# Single-residue swaps in a nanobody against a glyoxalase-fold protein

## Target and starting point

The target is a glyoxalase/fosfomycin resistance/dioxygenase domain-containing protein from Pseudomonadota, and the sequence shown may be one domain of it. Many members of this superfamily are metal-dependent enzymes.

Target sequence: MLIASITPVLPCEAIEPVVAFWSRLGFSVAVSVPHGEVLGFAILDDGQTQLMYQTRASLREDAAALADAAEGSRTLLFIKVDDLDAVHRAVGDAPGVFPKRQTFYGSTEFAVTDPAGHVVTFAQFPEQADAGTD

The binder is a nanobody (VHH) of 116 residues, numbered sequentially along the chain.

Starting sequence: QVQLQESGGGLVQPGGSLRLSCAASGDIRRFLEMGWYRQSPGKQRELVATILGENIIKHVYSVKGRFTISRENAKNAWYLQMNSLKPEDTGVYYCHARRLLYGESWGQGTQVTVSS

Folding the sequences together gives this model.
Amino acid sequence: MLIASITPVLPCEAIEPVVAFWSRLGFSVAVSVPHGEVLGFAILDDGQTQLMYQTRASLREDAAALADAAEGSRTLLFIKVDDLDAVHRAVGDAPGVFPKRQTFYGSTEFAVTDPAGHVVTFAQFPEQADAGTD
Amino acid sequence: QVQLQESGGGLVQPGGSLRLSCAASGDIRRFLEMGWYRQSPGKQRELVATILGENIIKHVYSVKGRFTISRENAKNAWYLQMNSLKPEDTGVYYCHARRLLYGESWGQGTQVTVSS
Repeated sequence: MLIASITPVLPCEAIEPVVAFWSRLGFSVAVSVPHGEVLGFAILDDGQTQLMYQTRASLREDAAALADAAEGSRTLLFIKVDDLDAVHRAVGDAPGVFPKRQTFYGSTEFAVTDPAGHVVTFAQFPEQADAGTD
Repeated sequence: QVQLQESGGGLVQPGGSLRLSCAASGDIRRFLEMGWYRQSPGKQRELVATILGENIIKHVYSVKGRFTISRENAKNAWYLQMNSLKPEDTGVYYCHARRLLYGESWGQGTQVTVSS
């Protein structure tokens, strides 16, 4: 296996609002790093999955070429969840992108915008039908 | 632009101890990760131990229980305490720091020799 893991690094203007958003979904801050008088970087972790956020100011100091490449961009995340209704309640009044829908590939899903402007789609797939005789 | 300087290497008998120090020219509270690597003769440089953020520590299995990494913010330094040294631990030890995801710095290395 050539790839050990994949972790998104999402640009933002401020760390605290994205921490608040993800804390409602069971994430906490595993690591944070200051940039001047504010936080510039955070690793968010729920025990299974990690997300990273970095302010654009911090990213420019860290890797200017990447800051240029990421300028004005938005990321789309597709996240499988076990209980879509619980997730929908937890995200509360986050700005919606599309409401709950059924998809041609069998999921129920909805999408919101995170506080950094990235789009997060949460999708629940049905449990495998019991193939056993009982 | 961060400068790193190792110290504390030397010759020691098997079973002995050494303490390596890495002094940084900048504020280590702003670093994402700091650590120690080593290069044995004829081999590639390999990880020994790291601290992620303030206190998330990892050691490679071969040194677990014998080596301890620590940091001292007030001195802008981190350390590798090496106990129960074995001849296999012989090599050049480098300190390493990541300021964040992309910026990194290396020290010039300090020799550790474990021999009778």

The site on the target combines two surfaces. One is a largely hydrophobic set of strands, including V9, V31, V33, F41, I43 and M52, with P34, H35 and G40 alongside. The other is a helix carrying S58, L59, E61, D62 and L66, followed by A63, so two acidic side chains sit beside greasy ones.

In the starting model, the binder's CDR1 contributes L32, its CDR2 contributes L52, and its CDR3 contributes the run from R99 to G103. Structures and rankings alike are computed; nothing here has been measured. Each round tests one swap on the parent sequence, the best design at that point, and ranks the result by predicted binding.

## Round 1: R30F

R30 lies in CDR1, where it makes only slight contact with the target's V33, H35 and E61. The swap replaces a long, positively charged side chain with an aromatic one.

The variant ranks level with the parent sequence, which stays in place. F30 now rests against the target's P34. One hydrophobic contact probably offsets the loss of a few loose ones, without adding much.

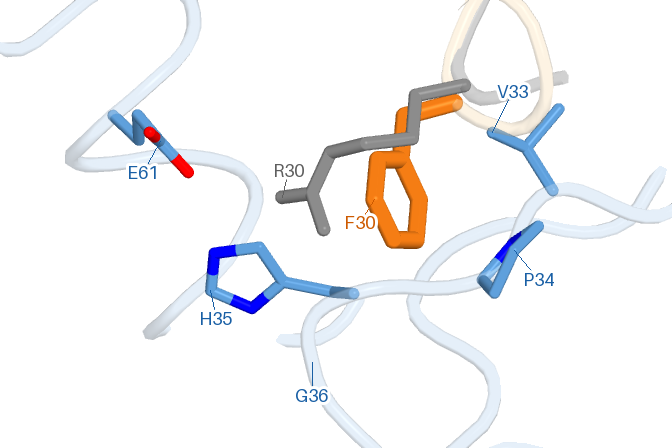
R30F in close-up, with the old side chain gray, the new one orange, and the target's V33, P34, H35, G36 and E61 in blue. Throughout, dashed lines are the polar contacts of just the one model drawn; the text counts only contacts that most of the models share.

## Round 2: L101R

L101, in CDR3, nestles among the target's V9, F41 and M52, while its backbone hydrogen-bonds to D62. The swap puts a long, charged side chain in place of leucine.

It ranks far lower, and the parent sequence is kept. The model finds no reliable pose, so there are no new contacts to read. A likely reason is that a positive charge is poorly suited to a hydrophobic pocket.

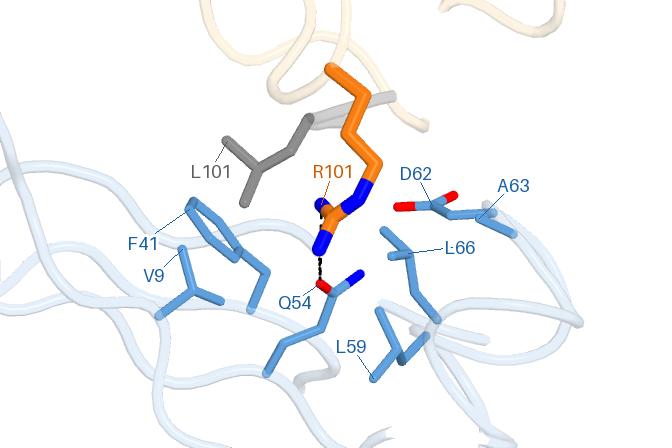
L101R in close-up, with the target's V9, F41, Q54, L59, D62, A63 and L66.

## Round 3: L32Y

L32, in CDR1, sits against the target's V33 and F41. Tyrosine is larger, aromatic and carries a hydroxyl group.

The parent sequence holds, as this variant ranks far lower. Again the predicted complex doesn't settle into a trustworthy arrangement. Tyrosine's extra bulk may be more than this spot accommodates, though without a pose that remains a guess.

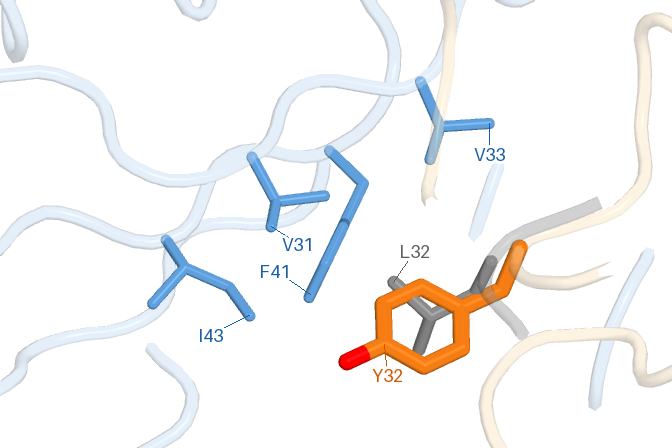
L32Y in close-up, with the target's V31, V33, F41 and I43.

## Round 4: G103N

G103, near the end of CDR3, has no side chain, and its backbone hydrogen-bonds to the target's D62. Asparagine adds a small, polar, uncharged group.

This one ranks higher, and G103N is carried forward in the parent sequence. The backbone bond to D62 is still there, and no other new contact is listed for N103. The contacts therefore don't explain the gain.

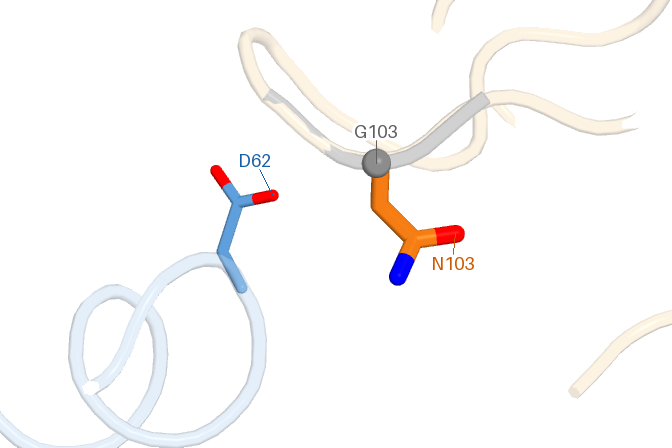
G103N in close-up, with the target's D62.

## Round 5: L100E

L100, in CDR3, touches the target's V33, F41 and D62. The swap exchanges a hydrophobic side chain for a negatively charged one.

The result ranks lower, so the parent sequence is unchanged. E100 hydrogen-bonds to S58 and lies against D62, while L32 picks up contact with V31. Those gains come with a probable cost: two negative charges, E100 and D62, are now close together.

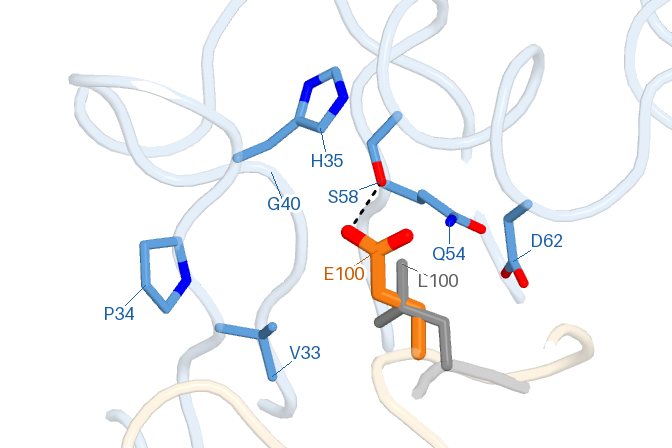
L100E in close-up, with the target's V33, P34, H35, G40, Q54, S58 and D62.

## Round 6: R29K

R29, in CDR1, makes only a glancing contact with the target's P34. Lysine keeps the positive charge on a different side chain.

The two sequences rank about equal, and the parent sequence stays. K29 has the same faint contact with P34. A swap that preserves charge at the edge of the interface would be expected to change little.

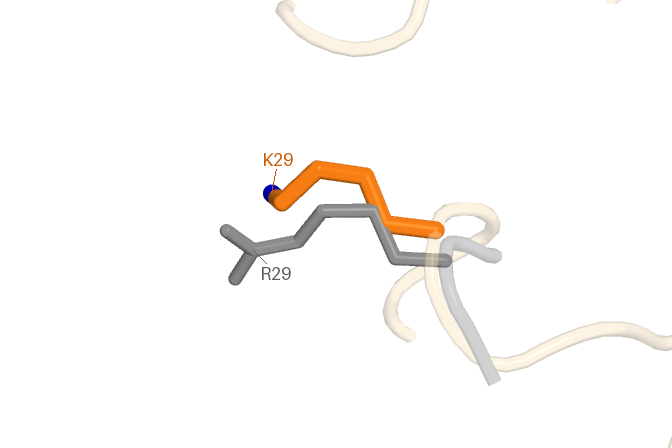
R29K in close-up, where no target residue is close enough to be drawn.

## Round 7: L32V

The swap returns to L32, which contacts the target's V33 and F41. Valine is also hydrophobic, but shorter.

It ranks far lower and is not kept. V32 still touches F41 but no longer V33, and the neighboring L100 loses its contacts with both. I56, in CDR2, gains one with A30. The smaller side chain probably fills the space less well.

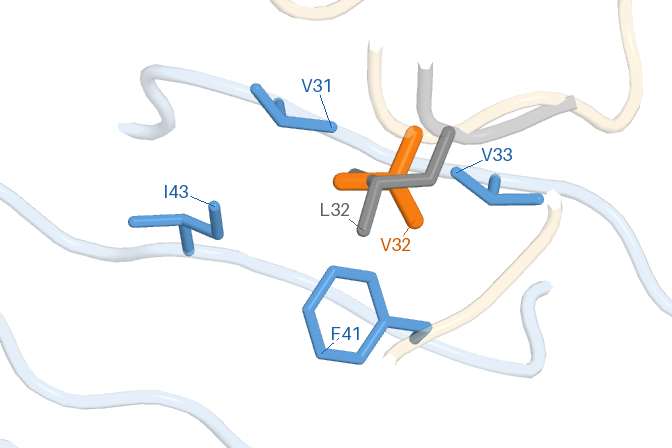
L32V in close-up, with the target's V31, V33, F41 and I43.

## Round 8: R99D

R99 opens the contacting stretch of CDR3. In the parent sequence's model, its side chain hydrogen-bonds to the backbone of the target's E61 and lies against that residue. Aspartate reverses the charge.

The variant ranks far lower, leaving the parent sequence as it was. No dependable pose emerges. Repulsion is the likely problem, since a negative side chain here would face a target surface that already carries E61 and D62.

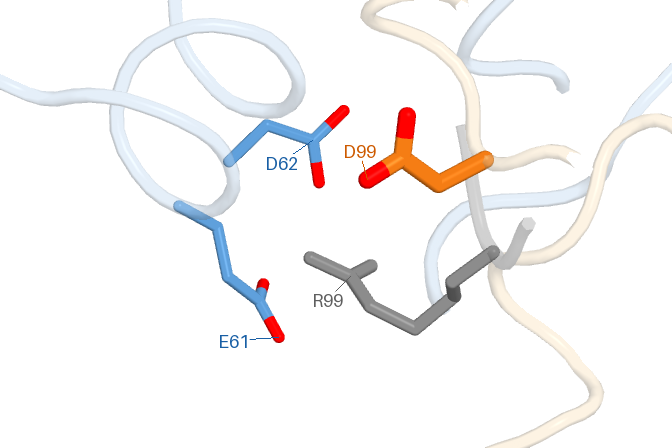
R99D in close-up, with the target's E61 and D62.

## Round 9: L32M

L32 is swapped once more, from its place against the target's V33 and F41. Methionine is hydrophobic, and it is longer and more flexible than leucine.

This swap ranks lower, and leucine remains. M32 keeps contact with both V33 and F41, so the listed contacts don't account for the drop.

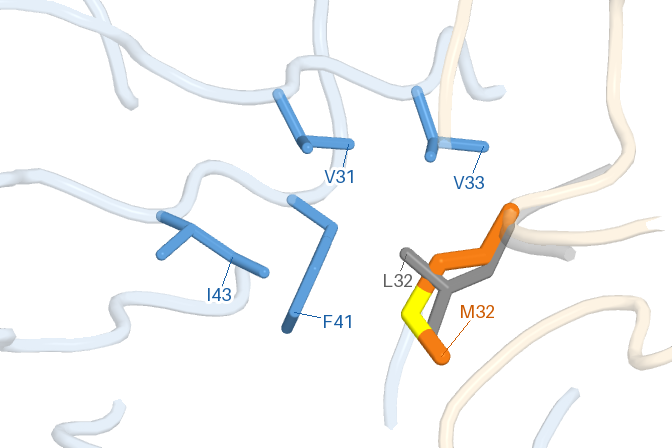
L32M in close-up, with the target's V31, V33, F41 and I43.

## Round 10: G53N

G53, in CDR2, only grazes the target's V31. Asparagine gives this position a polar side chain.

Despite a new interaction, the variant ranks lower and is set aside. The side chain of N53 hydrogen-bonds to the backbone of the target's S32. Nothing in the contacts shows why that fails to help.

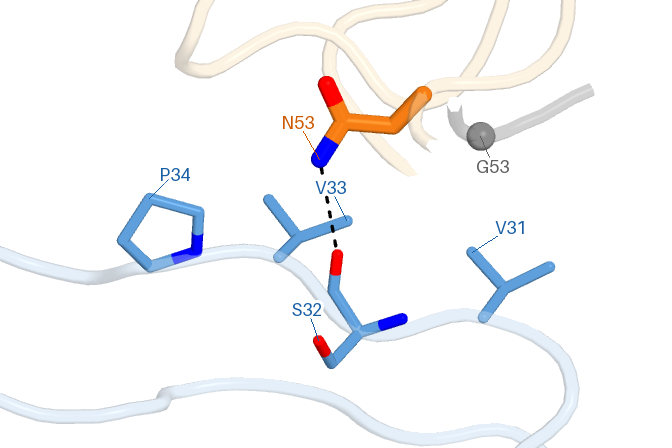
G53N in close-up, with the target's V31, S32, V33 and P34.

## Round 11: R99L

At position 99, the arginine side chain hydrogen-bonds to the backbone of the target's E61 and packs alongside it. Leucine removes the charge and substitutes a hydrophobic group.

The outcome is a tie, and the parent sequence stays. L99 has no lasting contact with the target. The arginine's interactions with E61 therefore seem to add little to the prediction, whereas a negative charge at the same position ranks far lower.

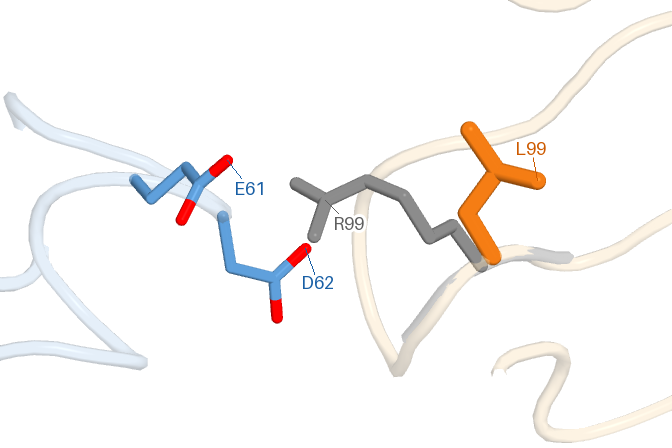
R99L in close-up, with the target's E61 and D62.

## Round 12: Y102V

Y102, in CDR3, contacts the target's D62, A63 and L66, and its backbone hydrogen-bonds to D62. Valine is smaller and lacks both the ring and the hydroxyl.

The ranking barely moves, so the parent sequence is retained. V102 keeps the backbone bond and the contacts with D62 and A63, but loses L66. L100 also loses V33 and F41. The preserved contacts near D62 may be enough to hold the ranking steady.

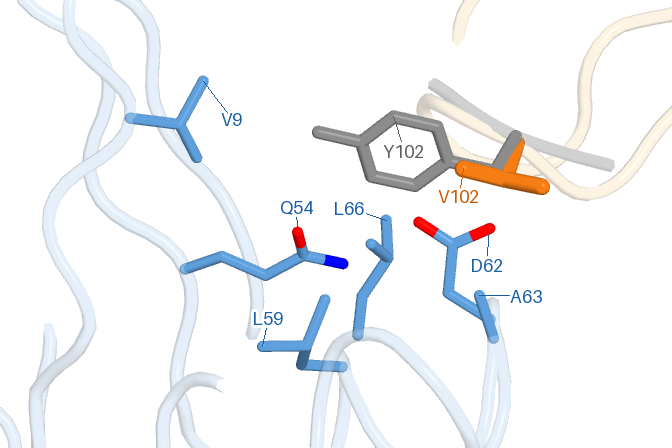
Y102V in close-up, with the target's V9, Q54, L59, D62, A63 and L66.

## Round 13: L100F

L100 touches the target's V33, F41 and D62. Phenylalanine keeps the position hydrophobic and makes it larger and aromatic.

The variant ranks higher, and L100F joins G103N in the parent sequence. F100 reaches V33, H35, F41, S58 and D62, and the side chain of R99 gains a hydrogen bond to the backbone of P34. The broader contact made by a larger hydrophobic side chain is the probable reason.

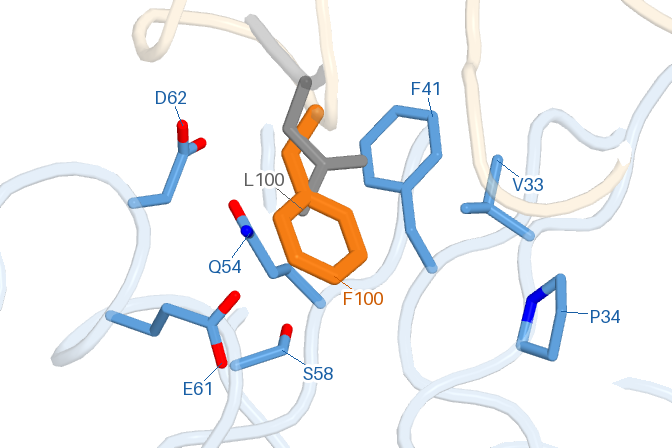
L100F in close-up, with the target's V33, P34, F41, Q54, S58, E61 and D62.

## Round 14: R30Y

R30 has only light contact with the target's V33 and P34. Tyrosine brings an aromatic ring with a hydroxyl.

Neither sequence pulls ahead, and the parent sequence stays. Y30 settles against P34, and F100 adds a contact with G40. As with phenylalanine at this position, an aromatic contact with P34 appears to be worth little in the prediction.

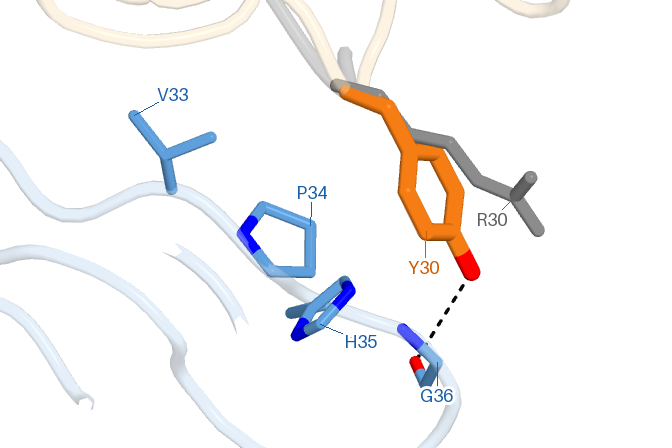
R30Y in close-up, with the target's V33, P34, H35 and G36.

## Round 15: Y102A

Y102 lies against the target's D62, A63 and L66, with its backbone hydrogen-bonded to D62. Alanine cuts the side chain back to a single methyl group.

This swap ranks lower and is not adopted. A102 touches only D62, and the whole pose shifts. R30 gains salt bridges with E61 and D62 and contact with H35, while R99 loses its bond to P34 and F100 loses V33 and H35. Alanine is probably too small to hold the original arrangement.

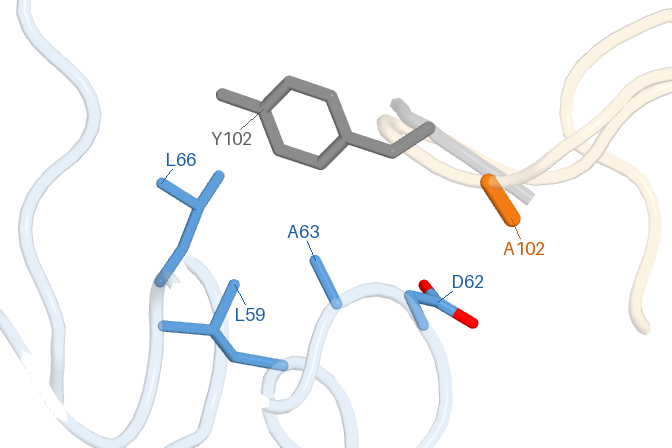
Y102A in close-up, with the target's L59, D62, A63 and L66.

## Round 16: L101Y

L101 packs against the target's V9, F41 and M52, and its backbone hydrogen-bonds to D62. Tyrosine is bulkier and partly polar.

It ranks far lower, so leucine stays. Y101 moves to L59, D62, A63 and L66 and hydrogen-bonds to Q54, giving up the old contacts. The pose shifts: R30 gains H35 and salt bridges with E61 and D62, while R99 loses P34 and F100 loses V33 and H35. Tyrosine's size probably keeps it out of leucine's place.

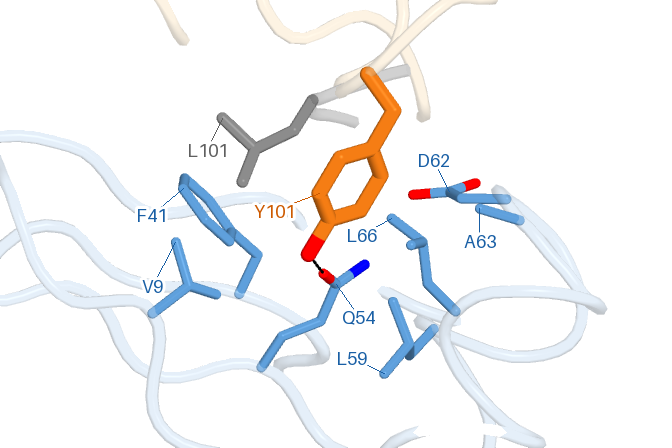
L101Y in close-up, with the target's V9, F41, Q54, L59, D62, A63 and L66.

## Round 17: F100G

F100 contacts the target's V33, H35, F41, S58 and D62. Glycine removes the side chain altogether.

The variant ranks far lower, and the parent sequence is unchanged. G100 has just a trace of contact with D62. R99 loses both its bond to P34 and its salt bridge with E61, while R30 gains H35 and a salt bridge with E61, and Y102 gains L59. The likeliest cause is the loss of a large hydrophobic surface.

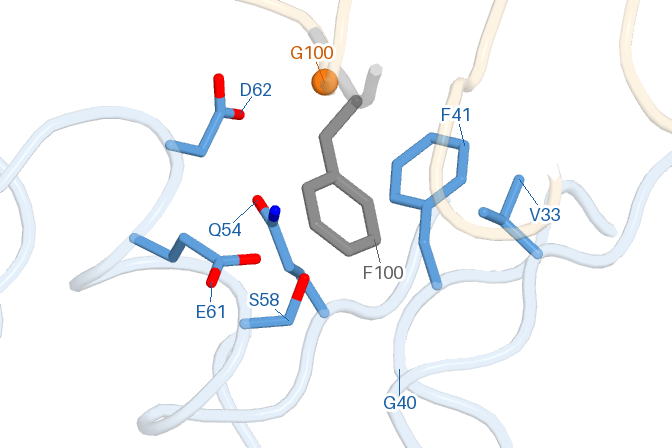
F100G in close-up, with the target's V33, G40, F41, Q54, S58, E61 and D62.

## Round 18: R99K

R99 forms a salt bridge with the target's E61, and its side chain hydrogen-bonds to the backbone of P34. Lysine retains the positive charge.

The swap ranks level, and the parent sequence stands. K99 keeps the salt bridge but not the bond to P34. R30 now touches P34 and hydrogen-bonds to the backbone of G36. Keeping the charge is probably why so little changes.

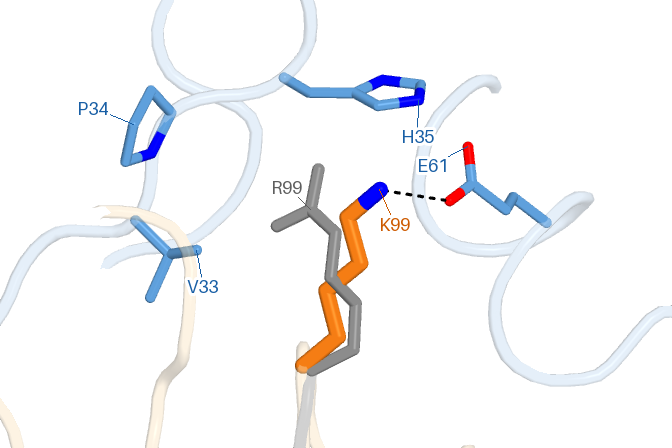
R99K in close-up, with the target's V33, P34, H35 and E61.

## The resulting design

The best design carries two swaps, G103N and L100F, and ranks far higher than the starting sequence in predicted binding. Its interface is modelled with confidence, but whether it binds in reality is unknown.

Final sequence: QVQLQESGGGLVQPGGSLRLSCAASGDIRRFLEMGWYRQSPGKQRELVATILGENIIKHVYSVKGRFTISRENAKNAWYLQMNSLKPEDTGVYYCHARRFLYNESWGQGTQVTVSS

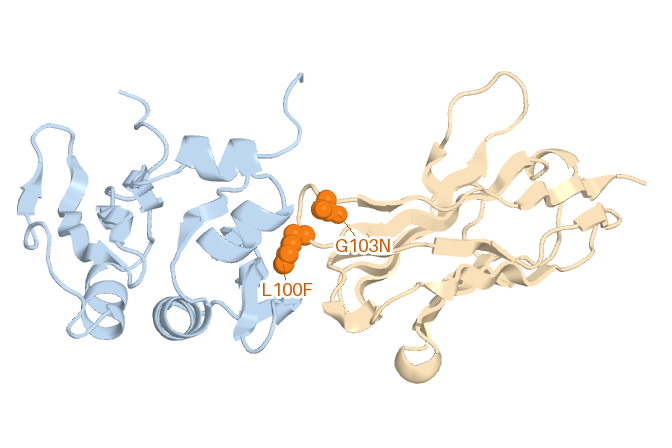
The whole final complex, with the target pale blue, the binder pale orange, and the side chains that differ from the start, F100 and N103, as orange spheres.

## What this target wants from a binder

The predictions favor a hydrophobic core built from CDR1 and CDR3, set against the target's strands and the D62 region.

Position 32 favors leucine, facing V33 and F41. Valine, methionine and tyrosine all rank lower, so hydrophobicity alone is not enough. Position 101 also favors leucine, among V9, F41 and M52; arginine and tyrosine both rank far lower there.

Position 100 favors a large hydrophobic side chain. Phenylalanine ranks above leucine, while glutamate, near D62, and glycine fall behind.

Position 99 is more tolerant. Arginine, lysine and leucine rank about the same, but aspartate should be avoided beside E61 and D62. Position 102 accepts tyrosine or valine, while alanine ranks lower; the two replacements were tested in different parent sequences, so that comparison is indirect. At position 103, asparagine is favored over glycine, for reasons the contacts leave open.

At the edges, positions 29 and 30 respond little to the swaps tried, and G53 is better left alone than changed to asparagine. New polar bonds are no guarantee of a better ranking: several variants gain hydrogen bonds or salt bridges and still rank lower. For this target, the predictions favor protecting the hydrophobic core first and keeping negative charge away from the acidic helix.